# Editing a minibinder against ATP synthase subunit epsilon

The target was ATP synthase F1 subunit epsilon from *Candidatus* Karelsulcia muelleri.

Target sequence: MKILILKKETTLFDIEGYAVFLPYEEGKFEILNNHCSMISMISYGILKIYSSFFIDKKLYHNNDVNISYIDNTTIIKIKINYGYLNINNNRLTILI

Starting minibinder: MSLIEKFMAAADKLKDAPEHQEIYRLSVQTRDAYDKDKKKAIDKLWQVLDKIAPALKKPTKKKADLQELHRLAIELTAELVQ

Computed backbone of the complex, before any changes:
């Protein structure tokens, strides 16, 4: 799954990942058969991304971003205030 | 069609909805800034998204049009940032 995470003036991440966890009431990532239901506002909290690719944490000097590694998995945690999410053509785009 | 043209076509479907005229006005301002000031265009696109979110919490005959405009606003922002 292609994952694009943007701030207003910069691309924060443009990566391949296999799981995304959104900060909402149940703490679940939901995939529905209707992609219109994935157009939503993301609440305050921690956005978590799992990737099988190496992402060098030394390239990120941001207190809101934490990158860790477990068993060849890169785990990205991003503190967000709010954002917007869209899924289109197997690409997840997140504005924070 | 270009992404900006698709965005404006979606916004034009709101012209006859008085309750969504601010969303339409912000979309026109996005188009006007698009080729002149990327930073301003991105700021206007965020304002479009901020207005669509609460508009979708209320009953509206324009639900599908607002959802399409929301998706296109995100895609257009991605084009401008990258």

All structures and changes in binding described here were computed, not measured.

## 1. p.Ile42Gln and p.Val81Trp

In the starting binder, Ile42 on helix 3 rested against target Lys8, and Val81 on helix 4 against target Leu6 and Thr10. With glutamine and tryptophan in their places, predicted binding was far weaker. The complex could not be modelled reliably, so no contacts were available to explain the loss. The starting sequence remained the working design.

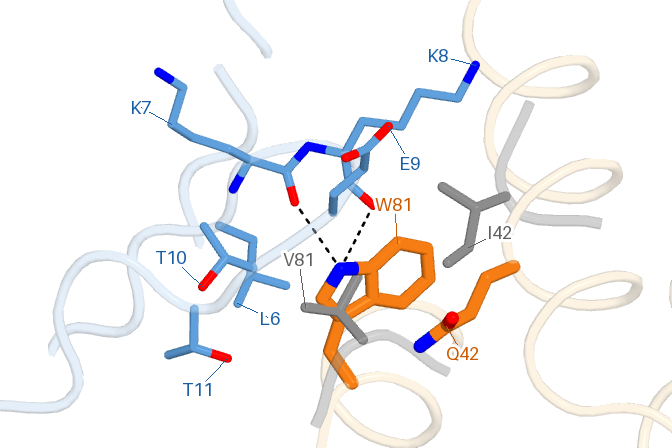
Binder edits p.Val81Trp and p.Ile42Gln, with old side chains in gray, new ones in orange, and target residues Leu6 through Thr11 in blue. Here and below, any dashes link polar atoms that lie close in one sampled model; the description keeps to bonds found in a majority of the models.

## 2. p.His70Phe and p.Gln82Tyr

Binder His70, on helix 4, lay against target Ile39 and Tyr84, while the binder's terminal Gln82 touched target Leu4 and hydrogen-bonded to Asp14. The edits brought a predicted gain, and both entered the working design. Phe70 kept the same neighbours, whose nonpolar surfaces plausibly suited it better than histidine. Binder Tyr82 preserved the glutamine's interactions and also packed against target Thr11 and Asp14. Either edit could have supplied the gain.

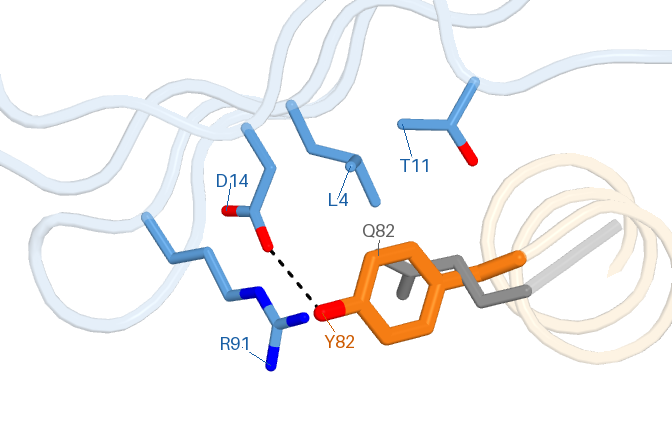
Binder edit p.Gln82Tyr with target Leu4, Thr11, Asp14 and Arg91.

## 3. p.Ala53Val and p.Arg71Asn

Binder Ala53, on helix 3, only grazed target Met41 and Tyr84, and Arg71, on helix 4, leaned on target Asn86. Predicted binding weakened, and the variant was dropped. Val53 made fuller contact with the alanine's neighbours and Asn71 hydrogen-bonded to target Asn86, so the contacts offered no clear reason for the loss.

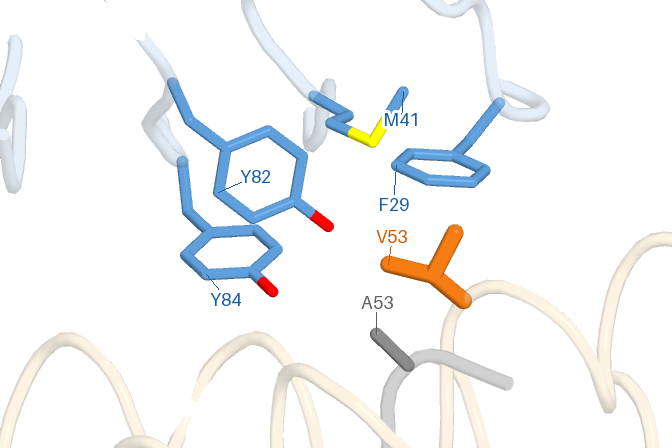
Binder edit p.Ala53Val with target Phe29, Met41, Tyr82 and Tyr84.

## 4. p.Leu49Ile and p.Val81Tyr

On binder helix 3, Leu49 met target Tyr84; on helix 4, Val81 met target Leu6 and Thr10. Replacing them gave a predicted loss, and neither edit was kept. Both positions retained their partners, and Tyr81 added hydrogen bonds to the backbone of target Lys7 and Lys8. However, binder Lys39 lost its salt bridge to target Glu9, and binder Ile42 left target Lys8. That rearrangement may have outweighed the new bonds.

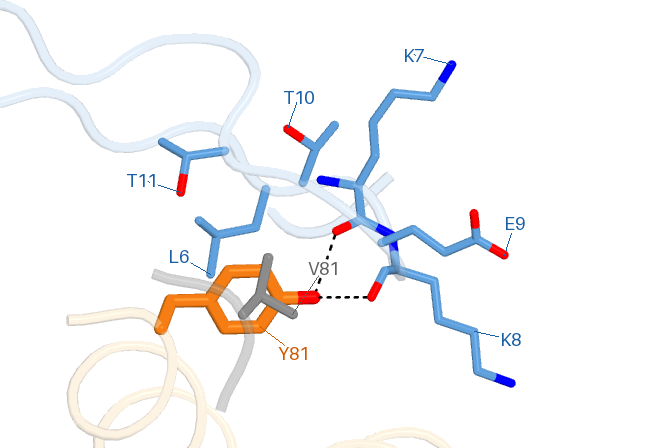
Binder edit p.Val81Tyr beside target Leu6 through Thr11.

## 5. p.Asp43Glu and p.Leu49Trp

This variant lengthened binder Asp43, salt-bridged to target Lys8, and enlarged binder Leu49, next to target Tyr84. The predicted loss was large, and the working design stood. No dependable binding arrangement emerged. Tryptophan may have been too bulky, although its effect could not be separated from the glutamate's.

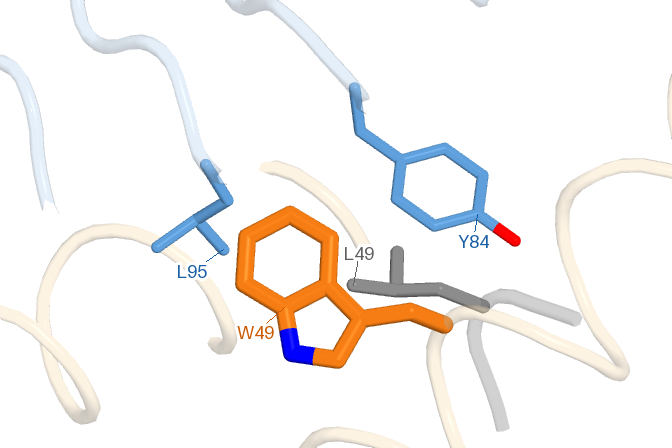
Binder edit p.Leu49Trp with target Tyr84 and Leu95.

## 6. p.Trp46Arg and p.Gln67Ile

Binder Trp46 spread from helix 3 across target Lys8, Tyr82, Tyr84, Leu95 and Ile96, while binder Gln67 touched target Ile39. Predicted binding was weaker, so the pair was set aside. Ile67 stayed on target Ile39. Arg46 hydrogen-bonded to the backbone of target Tyr82 and Ile96 but gave up Lys8 and Leu95, and binder Asp43 lost its salt bridge. These changes did not establish which edit was responsible.

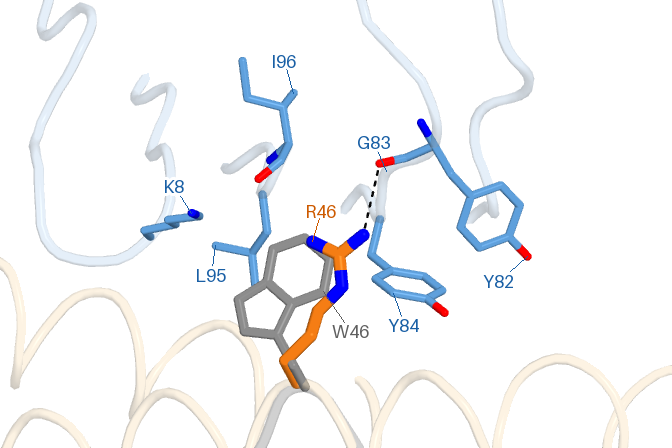
Binder edit p.Trp46Arg among target Lys8, Tyr82, Tyr84, Leu95 and Ile96.

## 7. p.Leu49Lys and p.Glu75Phe

In the working design, Leu49 contacted target Tyr84, and Glu75, on helix 4, hydrogen-bonded to target Asn86. The variant showed far weaker predicted binding and was discarded. Lys49 reached target Leu95 as well as Tyr84, while Phe75 lay against target Asn86 without a hydrogen bond. Placing a charge in nonpolar surroundings and removing a polar partner were both plausible costs.

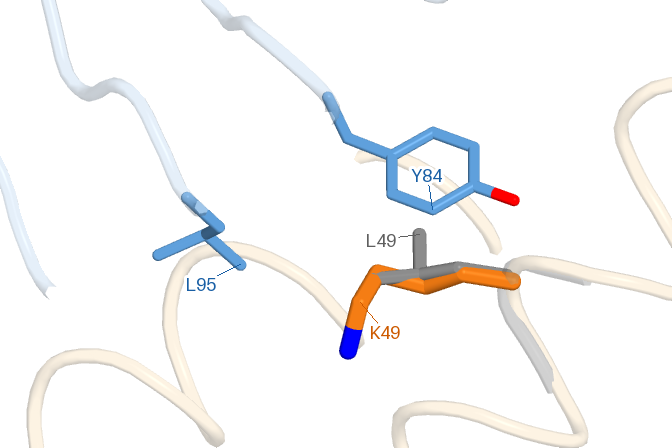
Binder edit p.Leu49Lys near target Tyr84 and Leu95.

## 8. p.Ile42Val and p.Arg71Val

Valine replaced both binder Ile42, which touched target Lys8, and binder Arg71, which touched target Asn86. Predicted binding barely moved, and the working design was retained. Each valine kept its predecessor's partner, suggesting that shorter side chains could suffice here, even though binder Trp46 traded target Tyr82 and Tyr84 for Lys7.

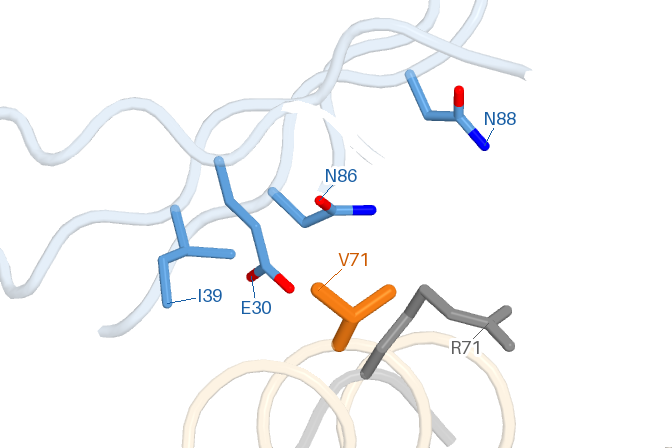
Binder edit p.Arg71Val with target Glu30, Ile39, Asn86 and Asn88.

## 9. p.Asp50Glu and p.Ile74Val

Binder Asp50 hydrogen-bonded to target Tyr84, and Ile74, on helix 4, covered the target's strand residues Tyr84, Leu85, Asn86, Thr93 and Leu95. Predicted binding was about the same, and neither edit was adopted. Glu50 only brushed target Tyr84, while Val74 held just target Asn86, Thr93 and Leu95. The lost interactions were perhaps dispensable, or offset by new ones such as binder Phe70 reaching target Met41.

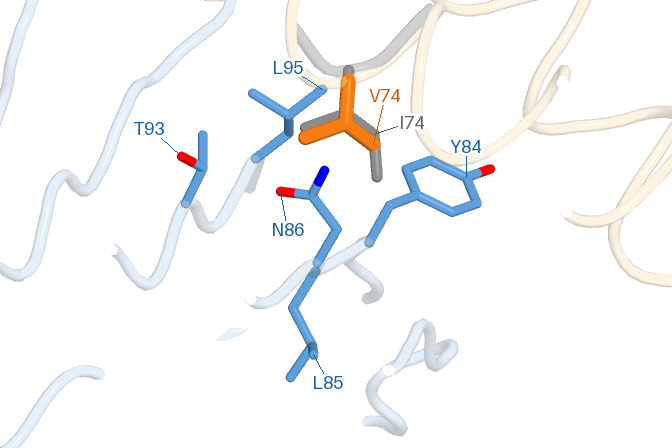
Binder edit p.Ile74Val with target Tyr84, Leu85, Asn86, Thr93 and Leu95.

## 10. p.Gln67Glu and p.Tyr82Gln

Binder Gln67, against target Ile39, became acidic, and binder Tyr82, against target Leu4, Thr11 and Asp14, reverted to glutamine. Predicted binding was stronger, making this the working design. Glu67 still touched target Ile39, and Gln82 touched only target Leu4. The gain may have come from closer seating elsewhere: binder Asp43, Ala53 and Phe70 now packed against target Lys8, Tyr84 and Met41, respectively. Neither edit was tested alone.

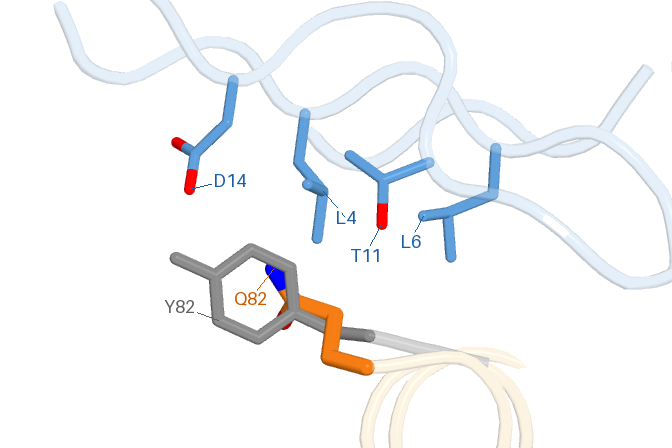
Binder edit p.Tyr82Gln with target Leu4, Leu6, Thr11 and Asp14.

## 11. p.Leu49Glu and p.Leu56Ala

Binder Leu49 sat against target Tyr84, whereas binder Leu56 scarcely reached target Ile39. Changing both caused a large predicted loss, and the leucines stayed. The variant had no trustworthy placement on the target. Burying a carboxylate could have been costly, as could removing a leucine that might support the binder's fold.

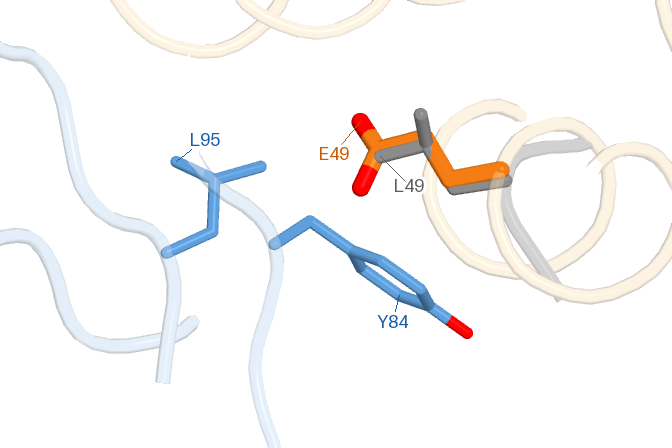
Binder edit p.Leu49Glu, laid onto the earlier design's pose, with target Tyr84 and Leu95.

## 12. p.Phe70Ile and p.Gln82Leu

Binder Phe70 now spanned target Ile39, Met41 and Tyr84, and binder Gln82 touched target Leu4. This pair weakened predicted binding and was not carried forward. Leu82 maintained the terminal contact, but Ile70 reached only target Ile39, and the salt bridge from binder Asp43 disappeared. Hydrophobicity alone may not have replaced the reach of a flat ring.

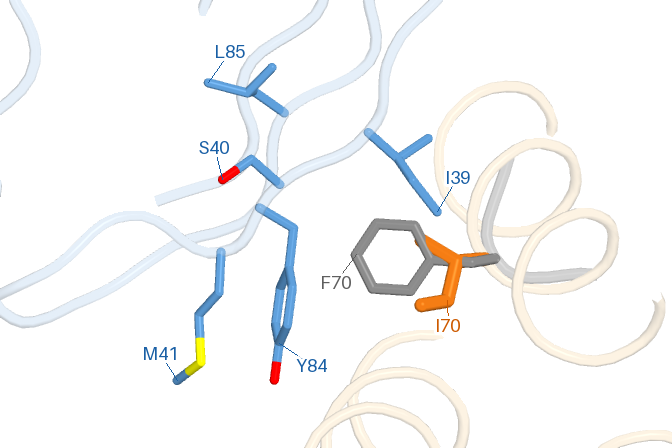
Binder edit p.Phe70Ile with target Ile39, Met41 and Tyr84.

## 13. p.Asp43Lys and p.Trp46Arg

One edit reversed the charge of binder Asp43, the partner of target Lys8; the other replaced binder Trp46, which lay across target Lys8, Tyr82, Tyr84, Leu95 and Ile96. Predicted binding was essentially unchanged, and the working design stayed. Lys43 found no stable partner, while Arg46 again hydrogen-bonded to the backbone of target Tyr82 and Ile96. Arginine was therefore tolerable here, suggesting that the loss in variant 6 involved p.Gln67Ile or the different sequence background.

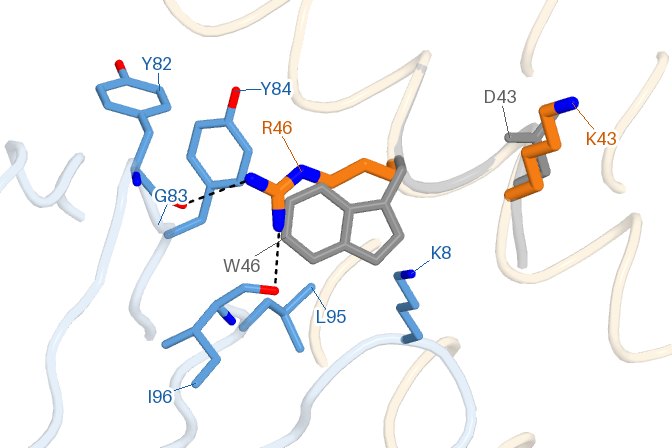
Binder edits p.Trp46Arg and p.Asp43Lys with target Lys8, Tyr82, Tyr84, Leu95 and Ile96.

## 14. p.Glu67Arg and p.Phe70Ser

Binder Glu67 and Phe70 shared target Ile39, with the ring also covering target Met41 and Tyr84. Predicted binding became far weaker, and both edits were rejected. Arg67 turned to target Glu30, Ser70 hardly met target Ile39, and binder Ala53 came away from target Met41 and Tyr84. Uncovering this nonpolar patch was a likely cause, though the charge reversal may have contributed.

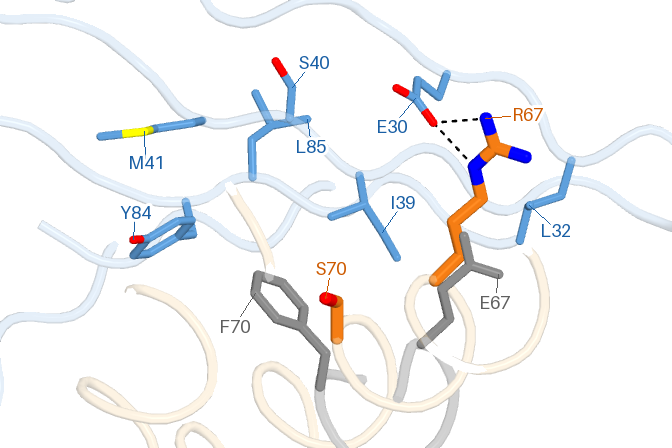
Binder edits p.Phe70Ser and p.Glu67Arg with target Glu30, Ile39, Met41 and Tyr84.

## 15. p.Leu49Phe and p.Ala53Thr

Binder Leu49 and Ala53, a helical turn apart, both touched target Tyr84, and the alanine also met target Met41. A large predicted loss ruled the variant out. The new side chains kept those partners, and Phe49 added target Leu95, but binder Phe70 lost target Met41 and binder Trp46 lost target Tyr82. Extra bulk on helix 3 may have disturbed the neighbouring packing.

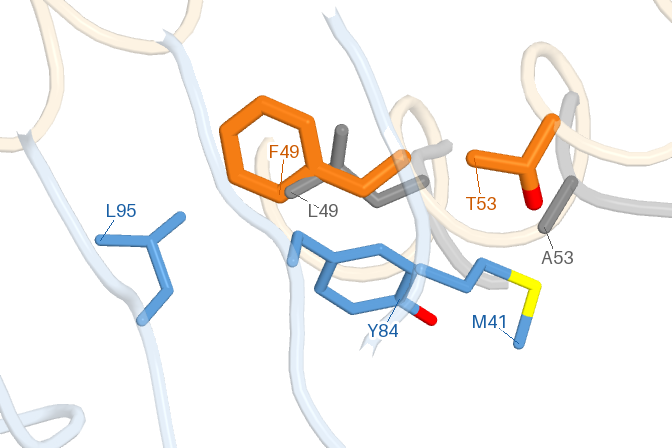
Binder edits p.Ala53Thr and p.Leu49Phe with target Met41, Tyr84 and Leu95.

## 16. p.Ala53Leu and p.Thr77Tyr

Larger residues replaced binder Ala53, against target Met41 and Tyr84, and Thr77, which faced target Leu95 from helix 4. Predicted binding was much weaker, leaving the working design in place. Leu53 additionally reached target Ser40, and Tyr77 reached target Leu6 and Lys8. Yet binder Lys39 lost its salt bridge and binder Phe70 again left target Met41, as though the larger residues propped the surfaces apart.

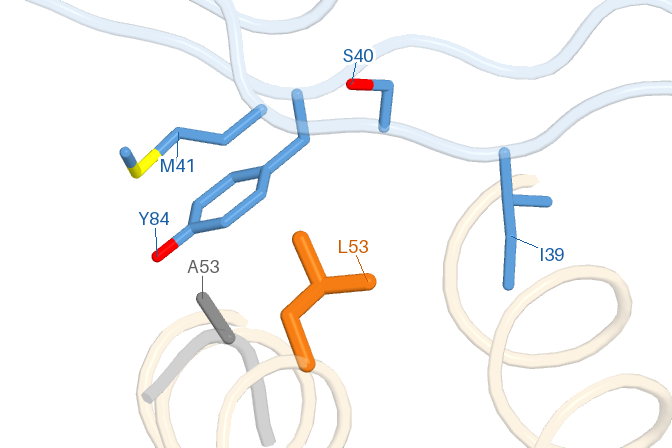
Binder edit p.Ala53Leu with target Ile39, Ser40, Met41 and Tyr84.

## 17. p.Trp46Tyr and p.Ile74Val

These edits trimmed binder Trp46 and Ile74, whose broad footprints both included target Tyr84 and Leu95. There was no clear predicted gain or loss, and neither was kept. Tyr46 contacted target Lys8, Leu95 and Ile96, hydrogen-bonding to the backbone of the last, while Val74 retained target Asn86, Thr93 and Leu95. The new bond may have offset the reduced packing and the loss of binder Lys39's salt bridge.

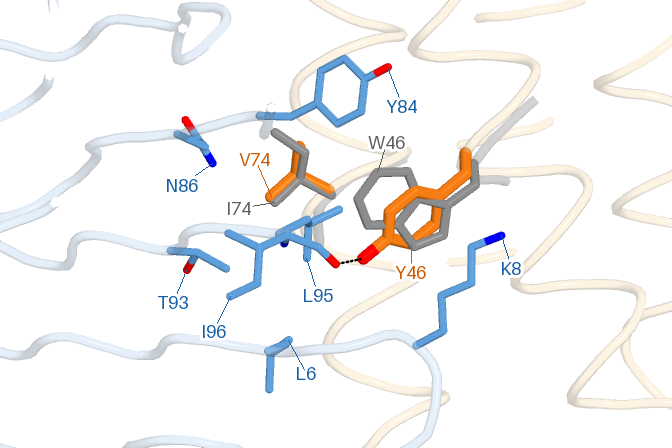
Binder edits p.Trp46Tyr and p.Ile74Val with target Lys8, Tyr84, Asn86, Thr93, Leu95 and Ile96.

## 18. p.Leu49Trp and p.Val81Ser

Binder Leu49 adjoined target Tyr84, and binder Val81 nestled against target Leu6, Glu9 and Thr10. The variant suffered a large predicted loss and was dropped. As in variant 5, no reliable complex was obtained. Their shared tryptophan was the natural suspect, although each carried a second edit.

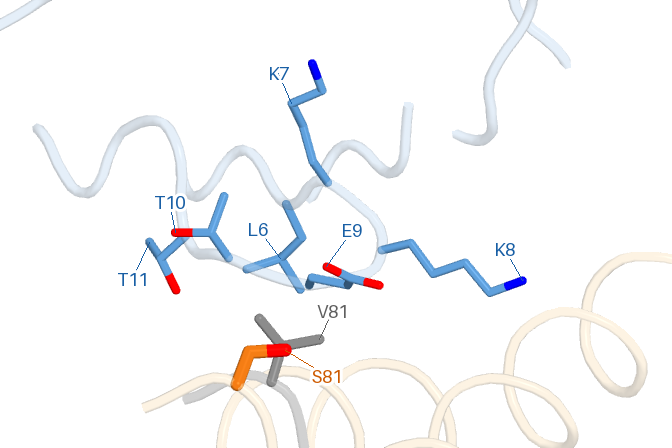
Binder edit p.Val81Ser alongside target Leu6 through Thr11.

## 19. p.Trp46Phe and p.Val81Lys

Binder Trp46 bridged target Lys8, Tyr82, Tyr84, Leu95 and Ile96, while binder Val81 met target Leu6, Glu9 and Thr10. Predicted binding held roughly level, and the working design was kept. Phe46 retained only target Lys8 and Leu95. Lys81 lay along target Leu6 and hydrogen-bonded to the backbone of Lys7 and Lys8, possibly compensating for the smaller ring.

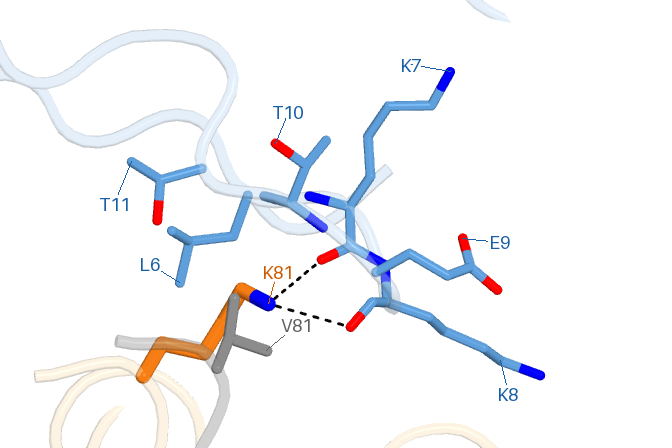
Binder edit p.Val81Lys next to target Leu6 through Thr11.

## What the predictions favor

The best design was variant 10: MSLIEKFMAAADKLKDAPEHQEIYRLSVQTRDAYDKDKKKAIDKLWQVLDKIAPALKKPTKKKADLEELFRLAIELTAELVQ

It differed from the start only by p.Gln67Glu and p.His70Phe, yet its predicted binding was far stronger, and its interface was modelled with confidence.

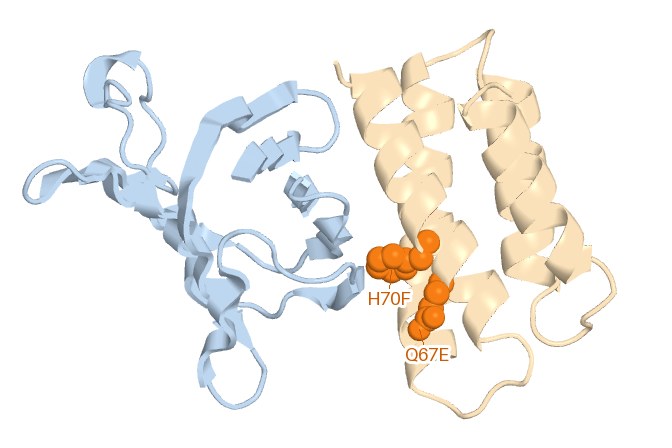
The final complex, with the target in pale blue, the binder in pale orange, and the changed binder side chains Glu67 and Phe70 as orange spheres.

The predictions favored binder helices 3 and 4 lying closely over the target's strands, around Ile39, Met41, Tyr84 and Leu95. On the binder, that meant phenylalanine at 70, leucine at 49 and a small alanine at 53. Every variant replacing one of these fared worse, although edits always came in pairs. Glutamate was the best-supported choice at 67.

Binder positions 46 and 74 made broad contacts but allowed more freedom: tryptophan, tyrosine, phenylalanine or, in one pairing, arginine at 46, and isoleucine or valine at 74. Binder position 81 accommodated valine or lysine, and the salt bridges to target Lys8 and Glu9 appeared expendable.

The predictions argued against charge or aromatic bulk at binder position 49, larger residues at 53, and giving up the ring at 70. They also disfavored the variants with aromatics at 75, 77 or 81, where any added contacts came with the loss of existing ones.